# Minibinder variants against the lipoprotein LolB

The binder covered a stretch of β-sheet on the outer-membrane lipoprotein LolB from Pseudomonadota, together with neighboring loops and part of a helix. This surface mixed nonpolar side chains with polar and charged groups.

Target sequence: MKRRRFASALALVATFFIAGCAHRTGANGAFPAEAQWTGRLALKVQTEPPQAFSADFELGGSPQSGLLVFFTPLGTTAARLQWAPGVATLLADGETRQFDSLAALAQQATGAELPVRALFDWLNGQATEVPGWTVDLSRLEQGRLQAARAAGVLPAVDLRIVLQR

Starting 81-residue minibinder: MSYGALSPELRHFYRIRLKIALDGDYPTGKELLRAVEEGDVERVRRLLERLKEIARNAPPDLREEQIRLIEEVEAELRRAA

Predicted starting complex, target first:
């Protein structure tokens, strides 16, 4: 029974803790032991010329303390965004950089100040209001989320998430 | 053709985006950003051409994204000139 569950459990391998000693890597930091959501994140920022960002991602933890990881197509970590009270760090290209806020961290990593805290609510089906943003949760049960920031002081942003599963 | 510098923020931003888009070919993109920082215009030109060839040979589901990114970087370098 246990061996059959391991052999057929591709879904059980879909989190950090199945990747061998992943629970060890989460023990000392604010790293979650498992991702709450995985999928692909795409955004378009209406600068001149427009900028686009698209990557596979894993999001875990909580709005107050969490981890957002972006991956290359081959599954290599491209960027890790980690936050906690008083902490916002970006690990990319072997370098760790500190930021004053999660918004500044998201801006540096993706080109837009994504409302990363609100993503937890939106992905849970809660249309929490974020100033300047609209969210479309109508396709969330099909694993799709769409959101947009209206143009203002900052450029307009179109955000799209496609969840794996 | 003339190519300018990128701000530190843009260099870091493009390192992340080039890493994601180019994957195993990221070292070529990293070398481009180094050539830009050093002001080596001829090397920038050669590396941009090499990256465009890499993108043309990319798998179909990655090709358009790579071409768009490389063209975006090139346009930003020309604007900075």
């Amino acid at each position: 029974m246990k061996r059959r569950r391991f052999a057929s459990a591709l879904a059980l391998v879909a989190t950090f803790f199945i990747a061998g000693c992943a629970h060890r890597t989460g023990a000392n930091g604010a790293f979650p032991a498992e991702a709450q959501w995985t999928g692909r994140l795409a955004l378009k920022v209406q600068t001149e010329p427009p900028q686009a960002f698209s990557a596979d991602f894993e999001l875990g933890g909580s709005p107050q303390s969490g981890l957002l990881v972006f991956f290359t197509p081959l599954g290599t970590t491209a960027a890790r965004l980690q936050w906690a009270p008083g902490v916002a760090t970006l690990l990319a290209d072997g370098e760790t950089r500190q930021f004053d806020s999660l918004a500044a961290l998201a801006q540096q990593a993706t080109g837009a100040e994504l409302p990363v805290r609100a993503l937890f609510d939106w992905l849970n089906g809660q249309a929490t209001e974020v100033p300047g943003w609209t969210v479309d949760l109508s396709r969330l049960e099909q694993g799709r989320l769409q959101a947009a920031r209206a143009a203002g002081v900052l450029p307009a942003v179109d955000l799209r998430i496609v969840l794996q599963r | 053709m003339s190519y300018g510098a990128l701000s530190p923020e843009l260099r870091h931003f493009y390192r992340i985006r080039l890493k994601i888009a180019l994957d195993g070919d990221y070292p070529t993109g990293k070398e481009l950003l180094r050539a830009v920082e050093e002001g080596d215009v001829e090397r920038v030109r050669r590396l941009l051409e090499r990256l465009k060839e890499i993108a043309r040979n990319a798998p179909p589901d990655l090709r358009e994204e790579q071409i768009r990114l490389i063209e975006e970087v090139e346009a930003e370098l020309r604007r900075a000139a």

Every structure and outcome described here was computed, and none was measured.

In the starting model, binder helix 1 lay against the sheet, the following loop met target T72, P73 and L74, helix 2 reached target D93, and helix 4 touched target Q51. Each design mutated the best binder so far, called the incumbent.

## 1. E76→H

Binder E76, in helix 4, had no steady contact with the target. E76→H was expected to raise affinity greatly, and this design became the incumbent. The histidine rested against target P49, as did binder A75, while binder E72 gained a hydrogen bond to the backbone of target A52. A flat ring probably suited the proline better than a carboxylate did, helping to seat helix 4.

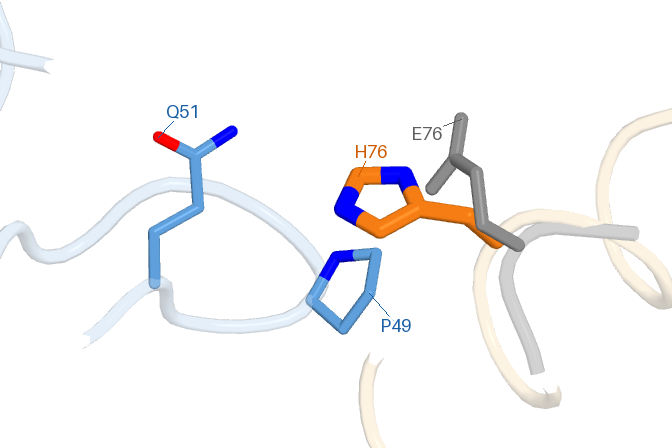
E76→H beside target P49 and Q51, with the old side chain gray, the new one orange and target residues blue. Throughout, dashed lines are the polar contacts of just the one model drawn; a bond that most other predictions lack is treated as absent in the text.

## 2. L10→F + E72→S

Binder L10, in helix 1, only grazed target Q51, whereas E72, in helix 4, lay against it and bonded to the target's A52 backbone. The double mutant was predicted to perform far worse than the incumbent and was dropped. F10 found no steady partner, and S72 hydrogen-bonded instead to target Q51 and the P50 backbone. Losing the A52 bond may have mattered, but neither mutation was tested alone.

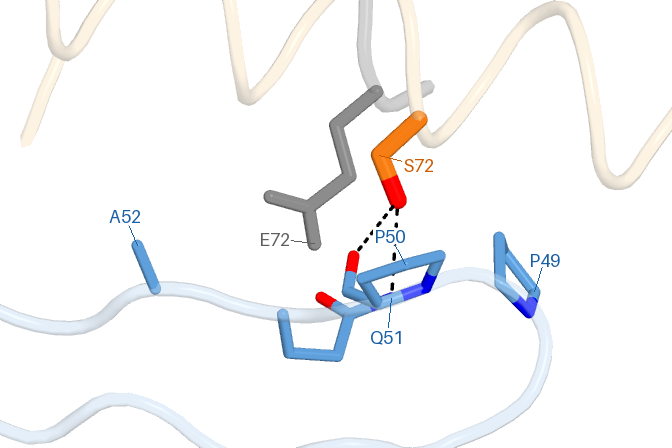
E72→S with target P49, P50, Q51 and A52.

## 3. E72→K

This mutation reversed the charge of the binder glutamate facing target Q51 and A52. By prediction, it made the binder far inferior to the incumbent, which stayed. The variant could not be placed reliably, so its contacts were unknown. A plausible cause was that charged lysine cannot accept a hydrogen bond from a backbone NH.

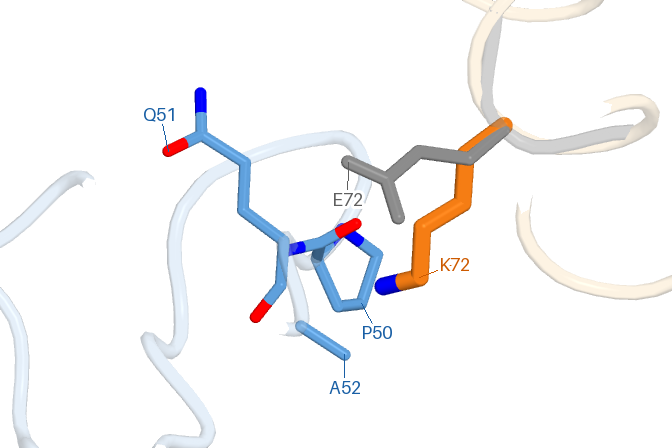
E72→K, overlaid on the incumbent's pose, near target P50, Q51 and A52.

## 4. E72→Q

Glutamine offered a neutral side chain of similar size where binder E72 met target Q51 and A52. Versus the incumbent, this variant was predicted to be much the weaker binder and was not kept. Q72 still touched Q51 but lacked the bond to the A52 backbone. Shape alone therefore seemed insufficient, perhaps because an amide is a weaker acceptor than a carboxylate.

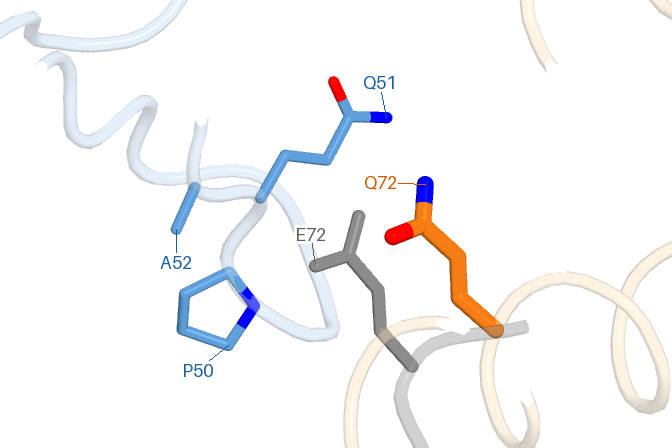
E72→Q with target P50, Q51 and A52.

## 5. D23→L

Binder D23, in the loop after helix 1, hydrogen-bonded to target T72 and the L74 backbone. When D23→L was modeled, the complex was strongly destabilized, so aspartate stayed. No dependable binding geometry emerged. Leucine's side chain cannot form hydrogen bonds, which probably left the two loops without their polar link.

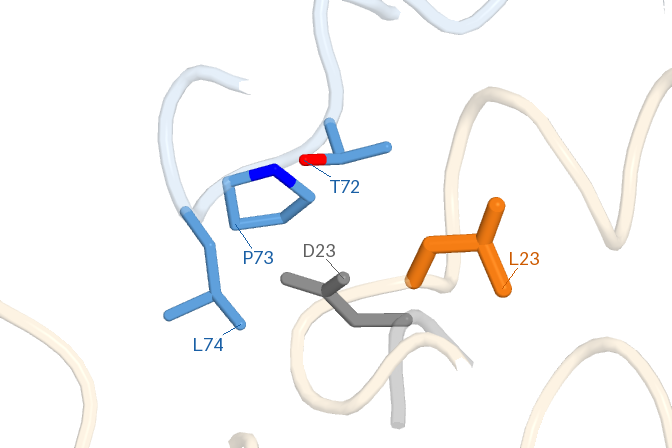
D23→L beside target T72, P73 and L74.

## 6. H12→F + R17→Q

In binder helix 1, H12 touched target L90 and hydrogen-bonded to R97 and Q108, while R17 touched target A52 and F53 and bonded to the A52 backbone. Together, the mutations were expected to raise affinity greatly, and both entered the incumbent.

F12 kept the same three neighbors without the hydrogen bonds, and Q17 kept the backbone bond and the F53 contact. Elsewhere, binder R15 settled against target D93, binder L62 reached target P73, and binder H76 bonded to the target's P49 backbone. Phenylalanine may have better matched the leucine and the nonpolar stems of its other neighbors, though this design could not divide the credit.

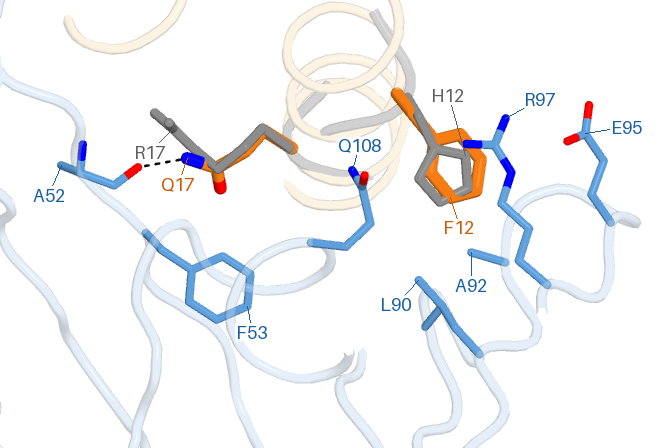
H12→F + R17→Q among target A52, F53, L90, R97 and Q108.

## 7. F12→H

Binder F12, lying against target L90, R97 and Q108, was returned to histidine while Q17 remained. This form was predicted to perform far worse than the incumbent and was discarded. It had no trustworthy placement on the target. The reversion showed that phenylalanine mattered in the models, at least alongside Q17, presumably through hydrophobic packing.

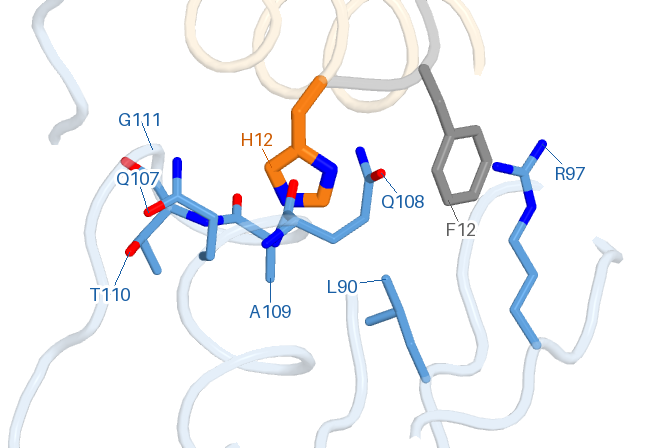
F12→H, overlaid on the incumbent's pose, near target L90, R97 and Q108.

## 8. H76→E

Binder H76 now touched target P49 and Q51 and hydrogen-bonded to the backbones of P49 and P50. Restoring glutamate made predicted binding far inferior to the incumbent's, so histidine was retained. The calculation gave no reliable arrangement of the complex. Glutamate has neither a ring nor a side-chain hydrogen to donate to backbone carbonyls, and either lack could have contributed.

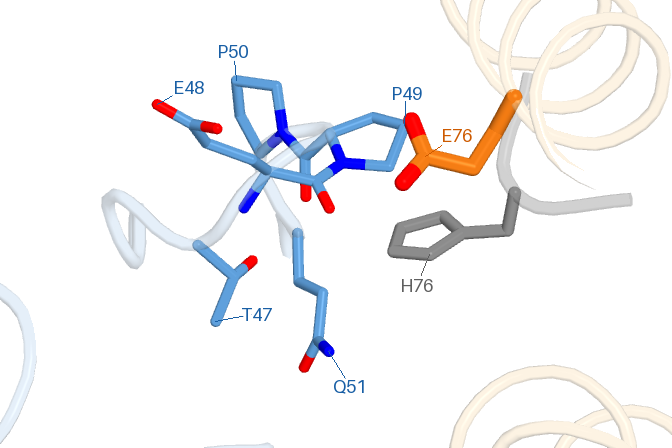
H76→E, overlaid on the incumbent's pose, along target T47 through Q51.

## 9. Y26→K + H76→N

Binder Y26, in helix 2, touched and hydrogen-bonded to target D93, while binder H76 engaged target P49 through Q51. Versus the incumbent, the double mutant was computed to be a much weaker binder and was set aside. Its position on the target was uncertain. Each mutation removed an aromatic ring from the interface, so either or both might have been responsible.

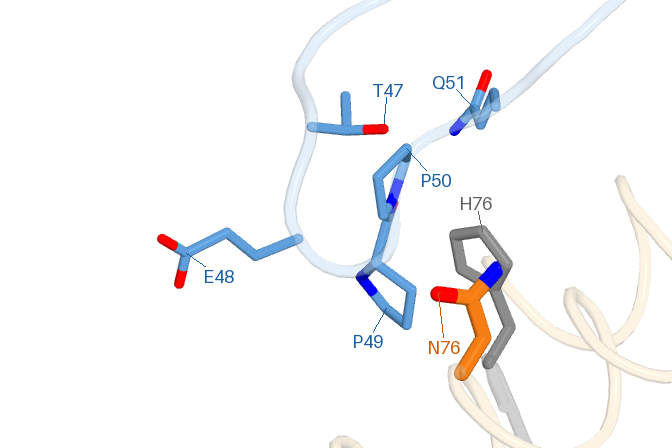
H76→N, overlaid on the incumbent's pose, along target T47 through Q51.

## 10. R15→Y + R79→K

Binder R15, in helix 1, formed salt bridges with target D93 and E95, although the target's positive R97 lay close by. Binder R79, in helix 4, leaned on target P49. When both mutations were modeled, the complex was sharply destabilized, and neither was kept. No credible pose was available to inspect. Losing the salt bridges was a reasonable suspect, but the shorter side chain at position 79 could not be excluded.

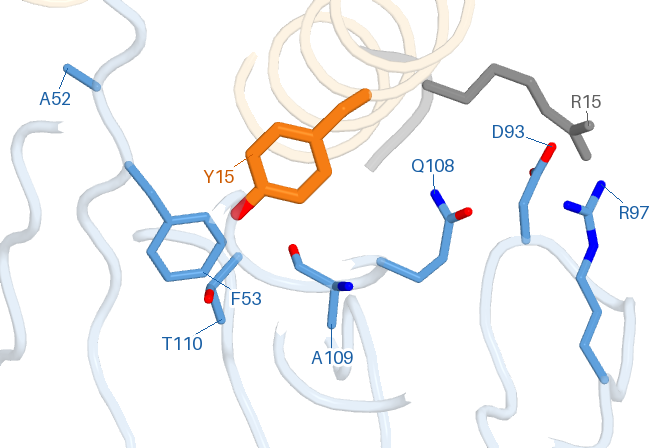
R15→Y, overlaid on the incumbent's pose, with target residues including D93, R97 and Q108.

## 11. D23→E

Binder D23, hydrogen-bonded to target T72, was lengthened by one methylene. The mutation was expected to lower affinity greatly and was rejected. E23 lay against target P73 and L74 but no longer bonded to T72. Taken with the leucine result, this suggested that the site needed a polar group at aspartate's particular reach.

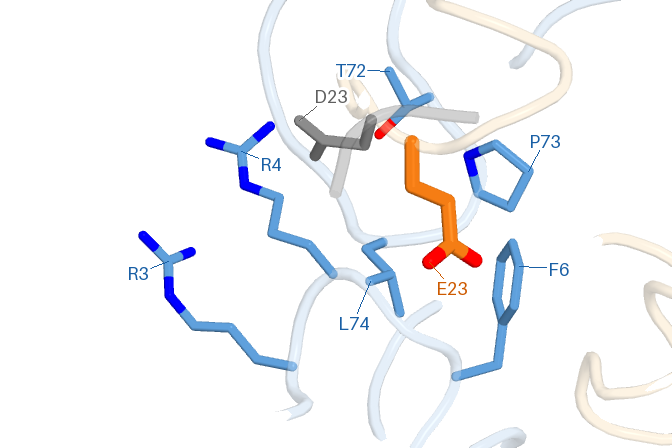
D23→E, with the incumbent overlaid on the new pose, near target T72, P73 and L74.

## 12. E72→K

Lysine again replaced binder E72, which still contacted target Q51 and the A52 backbone, this time with F12 and Q17 in the binder. The variant was predicted to perform far worse than the incumbent and was dropped. Once more it could not be positioned with confidence. The helix 1 mutations apparently did not compensate for losing the acceptor.

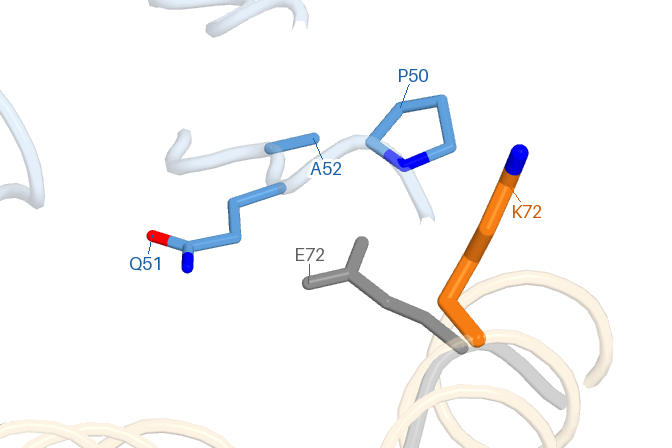
E72→K, overlaid on the incumbent's pose, beside target P50, Q51 and A52.

## 13. R68→D + E72→L

In binder helix 4, R68 just brushed target A52, while E72 bonded to that residue's backbone and touched target Q51. The pair of mutations left modeled binding far inferior to the incumbent's and was not carried forward. D68 had no steady contact, L72 kept only Q51, and binder H76 lost both backbone hydrogen bonds. Binder R79 gained one to the target's E48 backbone. The missing A52 bond fitted the other position 72 results, although D68 may also have hurt.

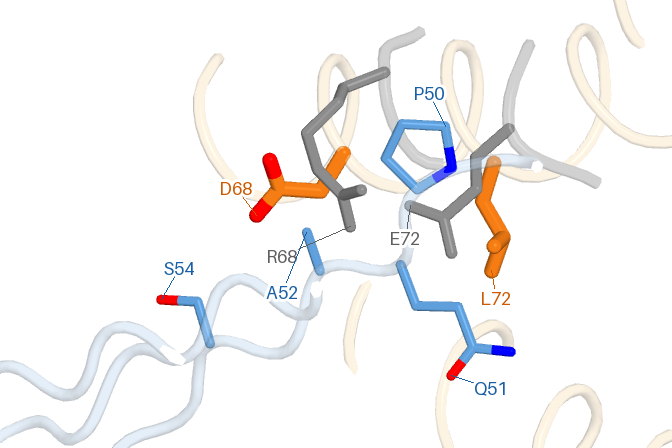
R68→D + E72→L with target P50, Q51, A52 and S54.

## 14. H76→M

Flexible, nonpolar methionine replaced the binder histidine that engaged target P49, P50 and Q51. Versus the incumbent, this variant was predicted to bind far more weakly, so H76 stayed. The binder shifted, and M76 touched only Q51, without the P49 contact or the backbone bonds. Of the residues tried here, only histidine combined a ring with a hydrogen-bond donor, which may explain its advantage.

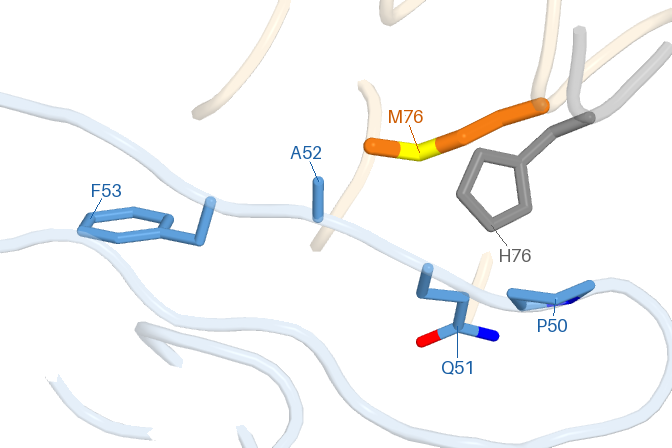
H76→M, with the incumbent overlaid on the new pose, near target P50 through F53.

## 15. F13→Q

Binder F13, in helix 1, sat against target Q51, F53, A109, T110 and G111. When F13→Q was modeled, the complex was stabilized, and this design became the incumbent. Q13 only skimmed target Q51 and Q107 through G111. Binder F12 gained contacts with target A92 and E95, and binder I16 with target A79, while the bonds from binder Q17 to target A52 and binder H76 to target P50 disappeared. Removing the bulky ring may have let helix 1 settle differently, but the contacts did not clearly explain the gain.

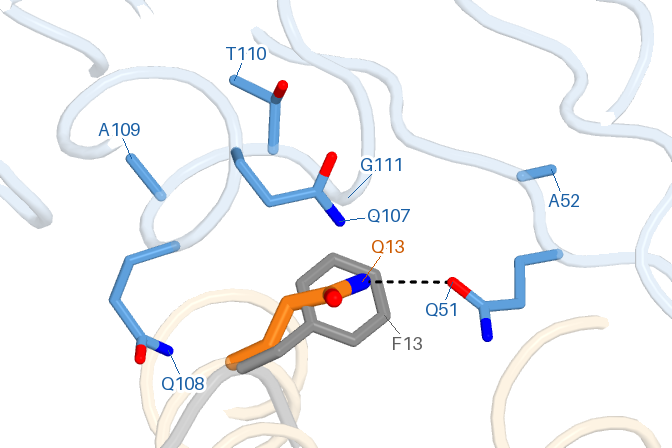
F13→Q with target Q51, A52 and Q107 through G111.

## The resulting binder

Design 15 was the best overall, carrying H12→F + F13→Q + R17→Q + E76→H. It was predicted to bind far better than the start, with a confidently modeled interface.

Final sequence: MSYGALSPELRFQYRIQLKIALDGDYPTGKELLRAVEEGDVERVRRLLERLKEIARNAPPDLREEQIRLIEEVEAHLRRAA

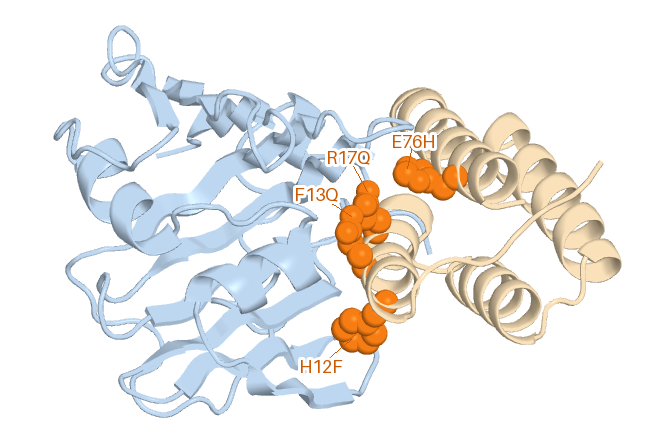
The whole final complex, with the target pale blue, the binder pale orange and side chains that differ from the start as orange spheres.

## What LolB wants from a binder

On binder helix 1, the predictions favored phenylalanine at position 12, against target L90 and A92, yet preferred glutamine to phenylalanine at 13, so aromatic bulk was not useful everywhere. Binder I16 and I20 supplied further nonpolar contact with the sheet but were never varied.

The models also favored three specific polar anchors on the binder: a short carboxylate at 23 for target T72, glutamate at 72 for the target's A52 backbone, and histidine at 76 for target P49. Binder R15, Y26 and K30 complemented the acidic patch around target D93, though their individual contributions were not isolated.

The predictions argued against neutralizing or reversing the charge at 72, lengthening the side chain at 23, placing an acid at 76, or exchanging any of these anchors for a nonpolar side chain.